# Replacements in a nanobody against a lysozyme inhibitor

The target is the membrane-bound lysozyme inhibitor of c-type lysozyme from Hyphomicrobiales.

Target sequence: MSFRLLSRLSTAVSLLLLPAIAEAKLARCFTTSDGYYDCDFRATDKDGSFEISAKRKPRYILVMEEPGLASAFVNLGTDRNVSLPGKFKRNKQDLACWFNDESRTRICAW

Starting nanobody, numbered sequentially along the chain: QVQLQESGGGLVQAGGSLRLSCAASGNIGSDYLVGWYRQAPGKEREFVAGIYRGSTDYADSVKGRFTISRDNAKNTVYLQMNSLKPEDTAVYYCAAFDVLTLKRYWGQGTQVTVSS

A model of the two together, with the target as the first chain:
Amino acid sequence: MSFRLLSRLSTAVSLLLLPAIAEAKLARCFTTSDGYYDCDFRATDKDGSFEISAKRKPRYILVMEEPGLASAFVNLGTDRNVSLPGKFKRNKQDLACWFNDESRTRICAW
Amino acid sequence: QVQLQESGGGLVQAGGSLRLSCAASGNIGSDYLVGWYRQAPGKEREFVAGIYRGSTDYADSVKGRFTISRDNAKNTVYLQMNSLKPEDTAVYYCAAFDVLTLKRYWGQGTQVTVSS
């Protein structure tokens, strides 16, 4: 009986191994206004949401509403994210790219 | 295309005040996020204050001392800087970000020097 209690405690220890904070990775970014630049890419959830950032560039946050459809936000160095109008759809010809039909803007991260 | 011109910088003693102005050449509408940034020698440019559709935001280092405001009729954004400290010494830049096009425009900067 005491051995089964120890195995249950081992299972509880596995719950203490929470996922580490996602690390930023080097990527190549594109935005309509800034063109191509080297950036940091960070996944923010399991559904494909992400952030991109670079020195002296806006930080962009794409939050998946459903596969291939995202809401986007910009952060310009504050505690607040500002919502971008419209939705970003994943480009079927280049899965790294997201296009906003309303604003005619593009955000890519390779 | 938008052009931005900062003015109102200068030399001031600690505890003093300055008002910076950022005049825009093109109409900057409600879709522009306008902000002030500063860069001290040997440091990276940092956010100071921003205004977007009446909402304001401030860096912690300036809260309660600096106030951002916007006069749409004059197409101008202001930074009122009170209780100035030597650590506020920097070149201050105005920036306007168009949330529709993702384009950001920068001014040339204005020097603020706070002597102790």

All structures and outcomes here come from computer predictions of the interface, not from measurements.

## p.Phe97Tyr + p.Val99Phe + p.Arg104Val

How do these three replacements in the binder's CDR3 affect the starting design?

Result: Predicted binding is far weaker. Originally, binder Phe97 rests against target Pro58, Val74 and Leu76, Val99 meets target Pro85, and Arg104 only grazes the surface. The candidate cannot be placed reliably, so its contacts offer no explanation. The starting design remains the current lead.

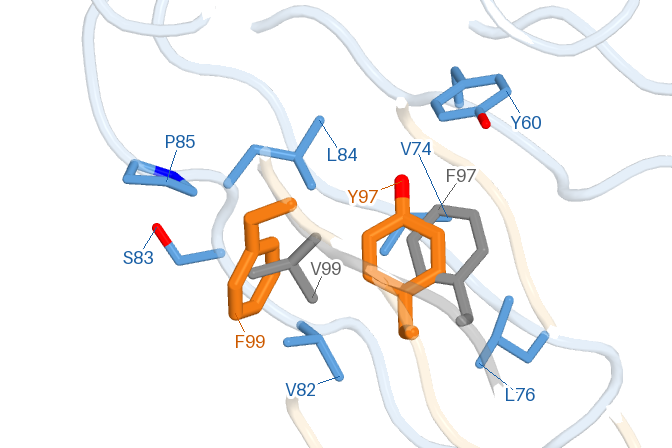
Binder p.Phe97Tyr + p.Val99Phe near target Val74, Leu76 and Pro85, with old side chains gray, new ones orange and target residues blue. The close-ups each come from a single predicted structure, whose polar contacts are dashed; some don't hold up in repeat predictions, and the text doesn't count them.

## p.Asp57Asn + p.Val99Ile + p.Lys103Gly

What follows from neutralizing position 57 in CDR2 while enlarging 99 and trimming 103 in CDR3?

Result: The candidate is predicted to bind better and becomes the current lead. Position 57 trades a hydrogen bond to target Thr78 for packing against target Arg80, which gains hydrogen bonds from binder Ser55 and the Thr56 backbone. Binder Asp60 no longer sits near the like-charged target Asp79.

Ile99 reaches target Leu84 as well as Pro85, binder Phe97 picks up target Tyr60, and Gly103 largely releases target Ser33. Fuller nonpolar packing and less repulsion may both help, but no single replacement can be credited.

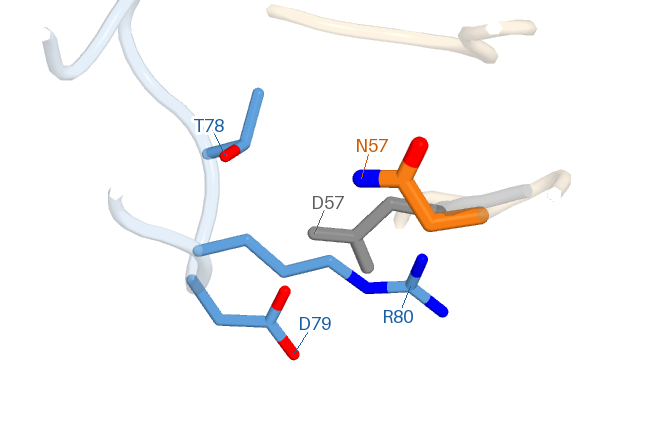
Binder p.Asp57Asn beside target Thr78, Asp79 and Arg80.

## p.Leu33Ile + p.Phe97Tyr + p.Arg104Lys

What do conservative replacements in CDR1 and CDR3 do together?

Result: Predicted binding is about the same, so the current lead stays. Ile33 touches target Leu76 and Val82, as leucine does. Tyr97 keeps the ring's contacts and adds a hydrogen bond to target Tyr60, while the backbone of binder Thr101 bonds to target Ser33. Lys104 loses arginine's contact with target Pro58. Gains and losses may cancel.

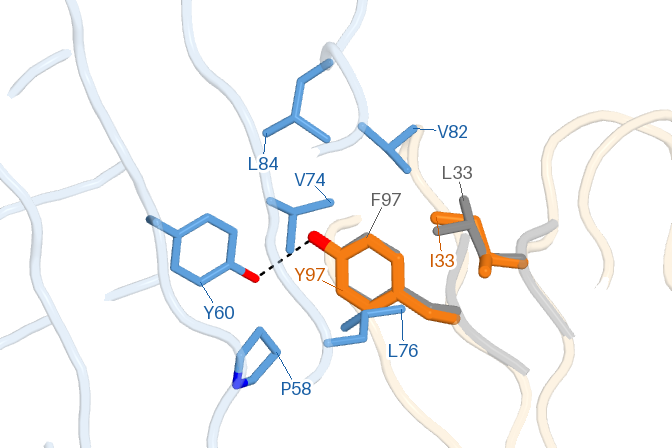
Binder p.Leu33Ile + p.Phe97Tyr among target Pro58, Tyr60, Leu76 and Val82.

## p.Tyr52Asp + p.Phe97Trp + p.Arg104Lys

What happens with an acid in CDR2, plus a larger ring and a lysine in CDR3?

Result: The set is predicted to diminish binding greatly and is dropped. In the current lead, Tyr52 covers target Val82, Phe97 nestles among target Pro58, Tyr60, Val74 and Leu76, and Arg104 touches that same proline. A charge beside valine or an oversized ring could be costly, but there is no dependable model of the new complex to show it.

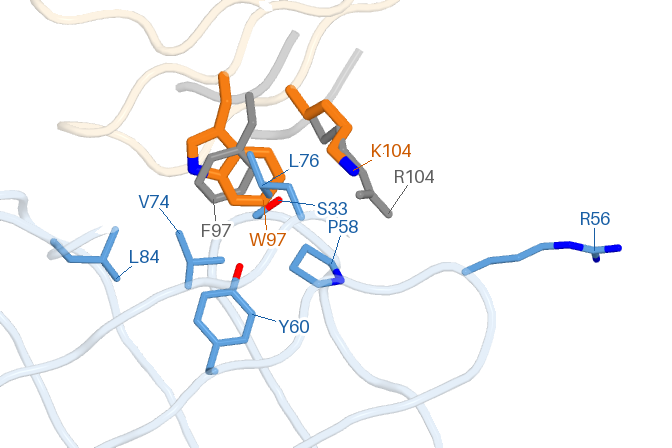
Binder p.Phe97Trp + p.Arg104Lys with target Pro58, Tyr60, Val74 and Leu76.

## p.Leu100Phe

Does an aromatic ring at CDR3 position 100 matter?

Result: Predicted binding is essentially unchanged, and leucine is kept. Leu100 touches target Pro85, and phenylalanine extends that contact to target Glu102 and Ser103. These added neighbors are polar, so covering them with a nonpolar ring may earn little.

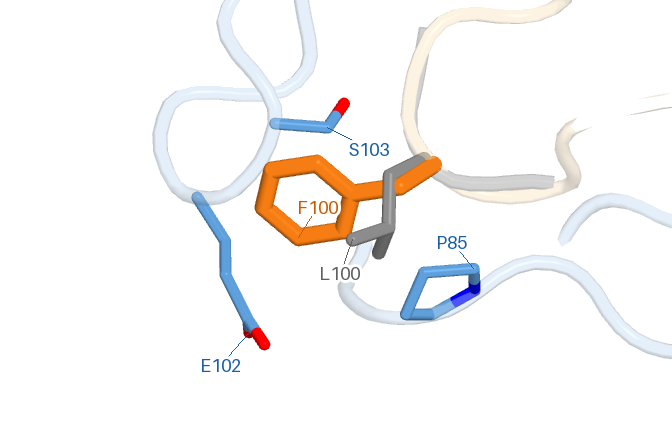
Binder p.Leu100Phe beside target Pro85, Glu102 and Ser103.

## p.Tyr52Arg + p.Leu102Ile + p.Arg104Gln

How does the binder respond to arginine in CDR2 with isoleucine and glutamine in CDR3?

Result: It is predicted to bind far worse, and the current lead stands. Arg52 gives up most of tyrosine's contact with target Val82, Ile102 no longer reaches target Ile107, and binder Phe97 parts from target Tyr60. Gln104 adds hydrogen bonds to target Ser33 and Asp34, and framework Tyr37 settles against target Leu76, but these gains apparently cannot offset the lost packing.

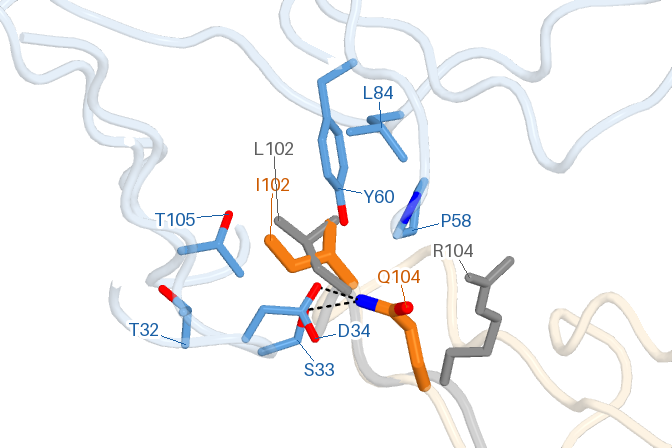
Binder p.Leu102Ile + p.Arg104Gln near target Ser33, Asp34, Tyr60 and Leu84.

## p.Ile99Phe

What does phenylalanine at CDR3 position 99 do by itself?

Result: Predicted binding is much weaker, so isoleucine stays. Ile99 lies against target Leu84 and Pro85, whereas the ring leaves the proline for target Val74 and Val82. Binder Phe97 gains target Leu84, but binder Leu33 loses target Val82. The salt bridge from framework Glu44 to target Lys55 also goes, as does the hydrogen bond from binder Ser55 to target Arg80. Such scattered losses suggest that the bulky ring shifts how the whole binder sits.

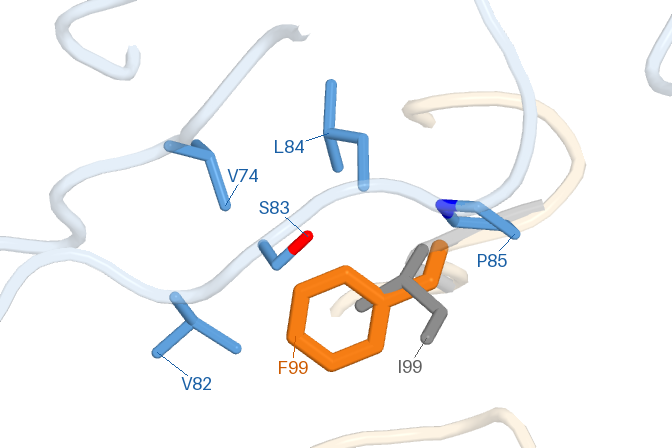
Binder p.Ile99Phe among target Val74, Val82, Leu84 and Pro85.

## p.Leu33Met + p.Tyr52Asp + p.Phe97Ala

What is the effect of these replacements, one in each CDR?

Result: The candidate is predicted to bind much worse and is set aside. Binder Leu33, Tyr52 and Phe97 together cover a nonpolar patch that includes target Val74, Leu76 and Val82. Removing both rings plausibly strips away much of that cover, although no trustworthy arrangement of the complex emerges to confirm this.

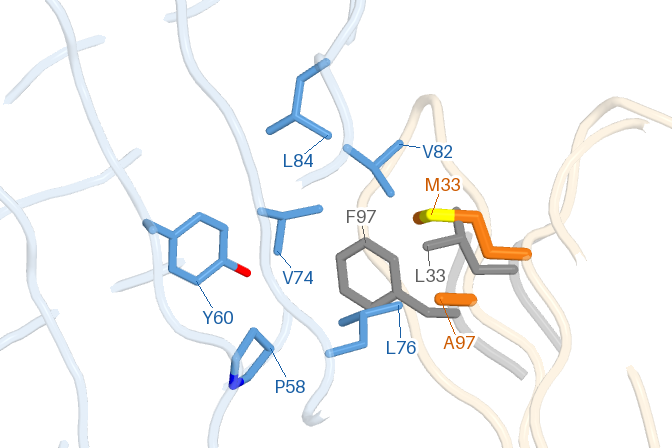
Binder p.Leu33Met + p.Phe97Ala with target Tyr60, Val74, Leu76 and Val82.

## p.Leu33Ile

Does exchanging leucine for its isomer in CDR1 make a difference alone?

Result: This replacement is predicted to boost binding, and the candidate becomes the current lead. Both side chains touch target Leu76 and Val82, so the contacts do not explain the gain. Isoleucine branches closer to the backbone and may fit these aliphatic partners more snugly. Its earlier companions, p.Phe97Tyr + p.Arg104Lys, appear to mask the benefit.

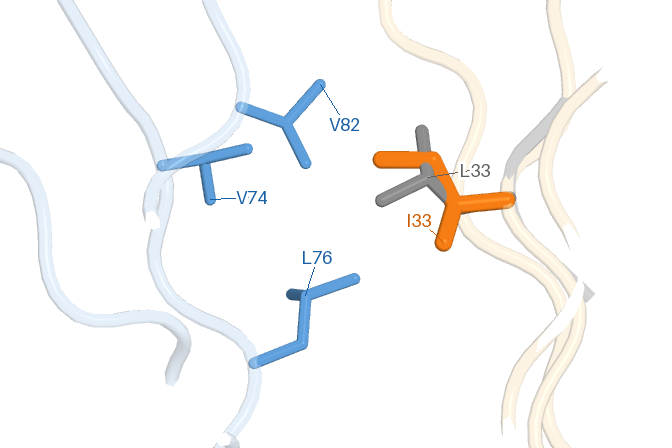
Binder p.Leu33Ile beside target Val74, Leu76 and Val82.

## p.Asn57Tyr + p.Thr101Asn + p.Arg104Pro

How does a ring in CDR2 combine with asparagine and proline in CDR3?

Result: Predicted binding is far weaker, and none of these is kept. In the current lead, Asn57 leans on target Arg80 and Thr101 skims target Ser33 and Thr105. Binder Arg104 now touches target Leu76 and hydrogen-bonds to its backbone. Proline cannot donate that bond and may distort the loop, but the candidate's placement is too uncertain to identify a cause.

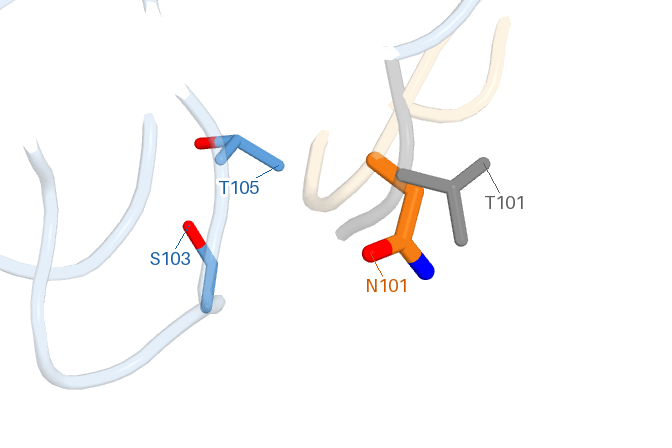
Binder p.Thr101Asn, overlaid on the earlier design's pose, near target Ser103 and Thr105.

## p.Phe97Leu + p.Ile99Phe + p.Gly103Leu

What comes of redistributing nonpolar bulk along CDR3?

Result: The combination is predicted to diminish binding sharply, leaving the current lead in place. It removes the ring facing target Tyr60, puts one near target Leu84, and adds a side chain near target Ser33. No reliable bound structure results. Since p.Ile99Phe is costly alone, it is a likely contributor.

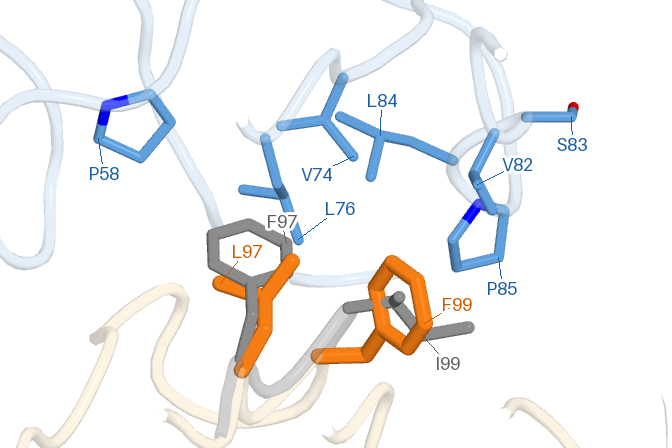
Binder p.Phe97Leu + p.Ile99Phe, overlaid on the earlier design's pose, near target Val74, Leu76 and Leu84.

## p.Thr101Gln

What does a longer polar side chain do at CDR3 position 101?

Result: The candidate is predicted to bind about equally well and is not adopted. Threonine hardly reaches the target, while Gln101 hydrogen-bonds to the backbone of target Ser103 and, through its own backbone, to target Ser33. The backbone of binder Leu102 also bonds to target Tyr60. These bonds may merely replace ones made with water.

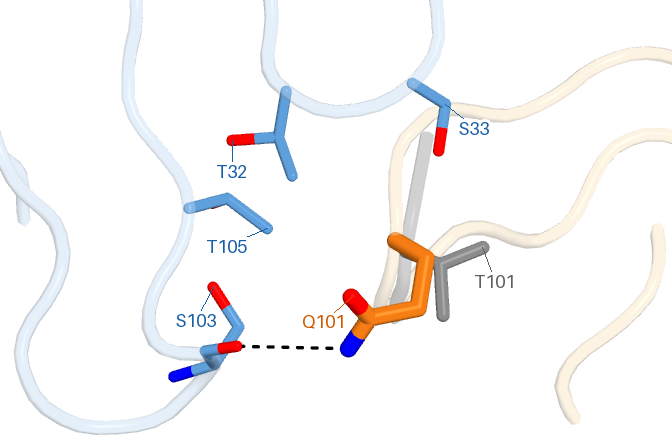
Binder p.Thr101Gln with target Ser33, Ser103 and Thr105.

## p.Gly54Ser + p.Asn57Asp + p.Leu102Ile

How do serine and aspartate in CDR2 fare alongside isoleucine in CDR3?

Result: Predicted binding is weaker, so the current lead holds. Position 54 makes no lasting contact either way. Asp57 adds a salt bridge to target Arg80, but binder Ser55 and Thr56 lose their hydrogen bonds to it. Ile102 keeps leucine's partners and gains a backbone bond to target Ser33, while binder Phe97 loses target Tyr60. The surrounding losses seem to outweigh the new bonds.

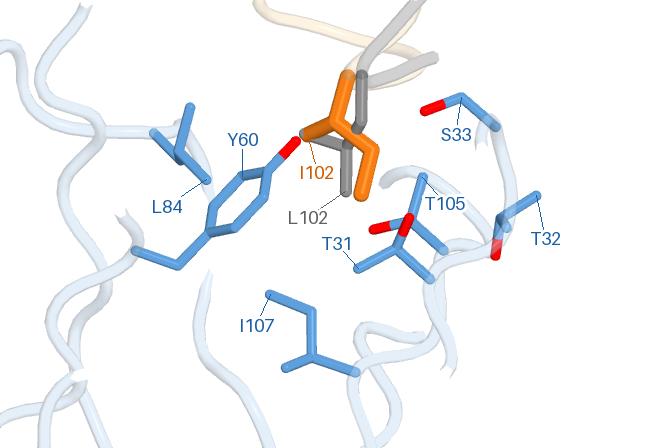
Binder p.Leu102Ile among target Ser33, Tyr60, Leu84, Thr105 and Ile107.

## p.Asn57Gln + p.Ile99Asn + p.Gly103Leu

What if CDR2 takes a longer amide while CDR3 takes asparagine and leucine?

Result: This candidate is predicted to bind far worse and is discarded. Gln57 adds a hydrogen bond to target Thr78, and Leu103 rests against target Ser33. Asn99 bonds to the backbone of target Ser83 but gives up target Pro85. Binder Phe97 and Arg104 lose their packing with target Tyr60 and Leu76, respectively. A polar group on the nonpolar surface facing position 99 is a plausible cause, though it is not isolated here.

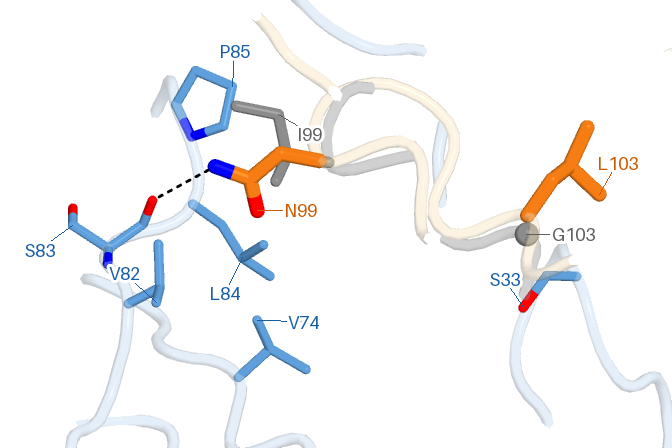
Binder p.Ile99Asn + p.Gly103Leu near target Ser33, Ser83, Leu84 and Pro85.

## p.Ile33Trp

How does tryptophan compare with isoleucine at CDR1 position 33?

Result: Tryptophan is predicted to diminish binding, so isoleucine remains. The ring keeps target Leu76 but loses target Val82, and binder Arg104 no longer lies against that leucine. Binder Ile99 picks up the valine, and Asn57 gains hydrogen bonds to target Asp79 and Arg80, without making up the difference. A compact side chain probably spans the leucine and valine better.

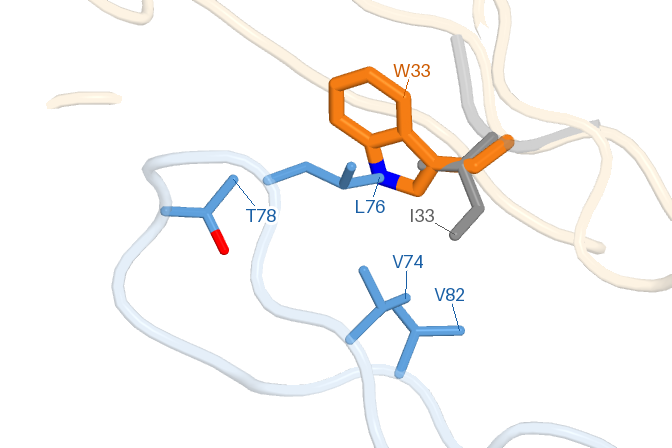
Binder p.Ile33Trp beside target Val74, Leu76, Thr78 and Val82.

## p.Ser55Gly

What follows from removing the side chain at CDR2 position 55?

Result: Predicted binding holds roughly steady, and serine is retained. Glycine loses the hydrogen bond to target Arg80 and forms no stable contact in its place, which suggests that this bond contributes little by itself.

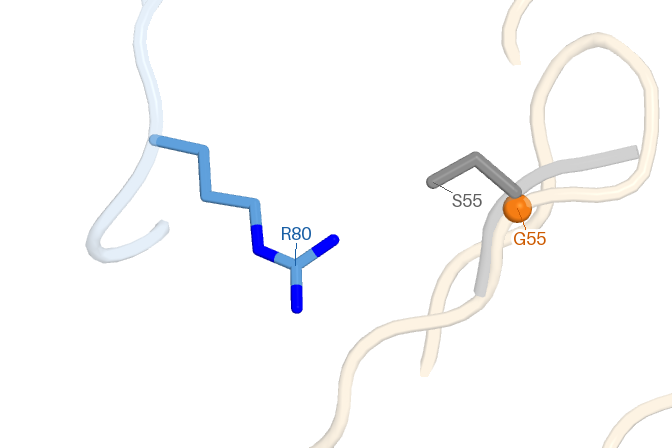
Binder p.Ser55Gly near target Arg80.

## p.Asn57Asp + p.Leu100Phe + p.Leu102Gln

What does aspartate in CDR2 do when joined by a ring and an amide in CDR3?

Result: The candidate is predicted to bind worse and is not carried forward. Asp57 again forms a salt bridge with target Arg80, which loses its bond from binder Ser55. Phe100, neutral when tried alone, covers target Pro85, Glu102 and Ser103. Gln102 hydrogen-bonds to target Thr105 and Ser33 but loses target Ile107, while binder Phe97 and Ile99 lose target Tyr60 and Leu84, respectively. Once more, polar gains seem not to repay lost packing.

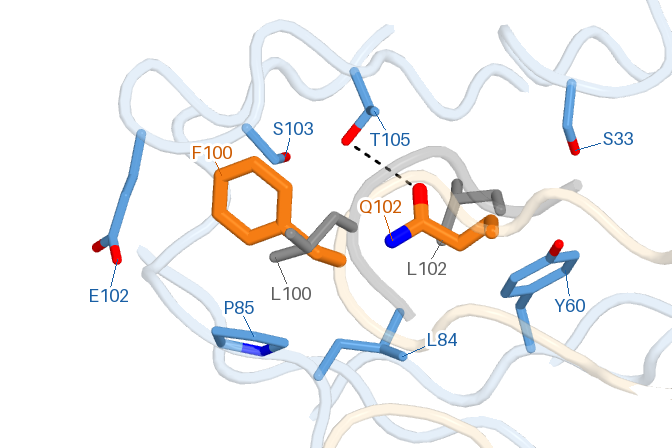
Binder p.Leu100Phe + p.Leu102Gln with target Ser33, Tyr60, Pro85 and Thr105.

## The design with p.Leu33Ile + p.Asp57Asn + p.Val99Ile + p.Lys103Gly

The current lead is the best design overall and is predicted to bind far better than the starting nanobody.

Final sequence: QVQLQESGGGLVQAGGSLRLSCAASGNIGSDYIVGWYRQAPGKEREFVAGIYRGSTNYADSVKGRFTISRDNAKNTVYLQMNSLKPEDTAVYYCAAFDILTLGRYWGQGTQVTVSS

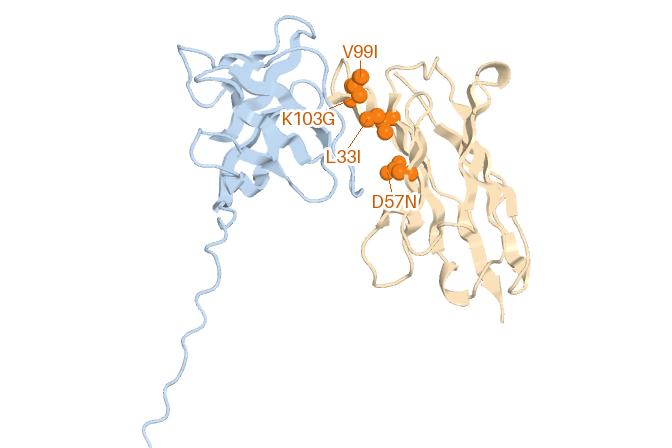
The whole final complex, with the target pale blue, the binder pale orange and side chains that differ from the start as orange spheres.

## What this target wants from a binder

The predictions favor closely fitted nonpolar cover. Binder Ile33 spans target Leu76 and Val82, and binder Tyr52 also covers that valine. In CDR3, Phe97 meets target Pro58, Tyr60, Val74 and Leu76, Ile99 meets target Leu84 and Pro85, and Leu102 meets target Tyr60, Leu84, Thr105 and Ile107. Single replacements support compact, branched side chains at 33 and 99. The case for aromatic rings at 52 and 97 and leucine at 102 rests on combined replacements.

Around this core, the favored design places neutral Asn57 against target Arg80 and framework Phe47 against target Thr78, while binder Tyr37 and Arg104 hydrogen-bond to the backbone of target Leu76. Binder positions 55, 100 and 101 each tolerate the replacement tried alone there.

The predictions disfavor large rings at 33 and 99 and, less certainly, charge at 52 or polar side chains at 99 and 102. They also argue against giving up nonpolar packing to gain a hydrogen bond or salt bridge.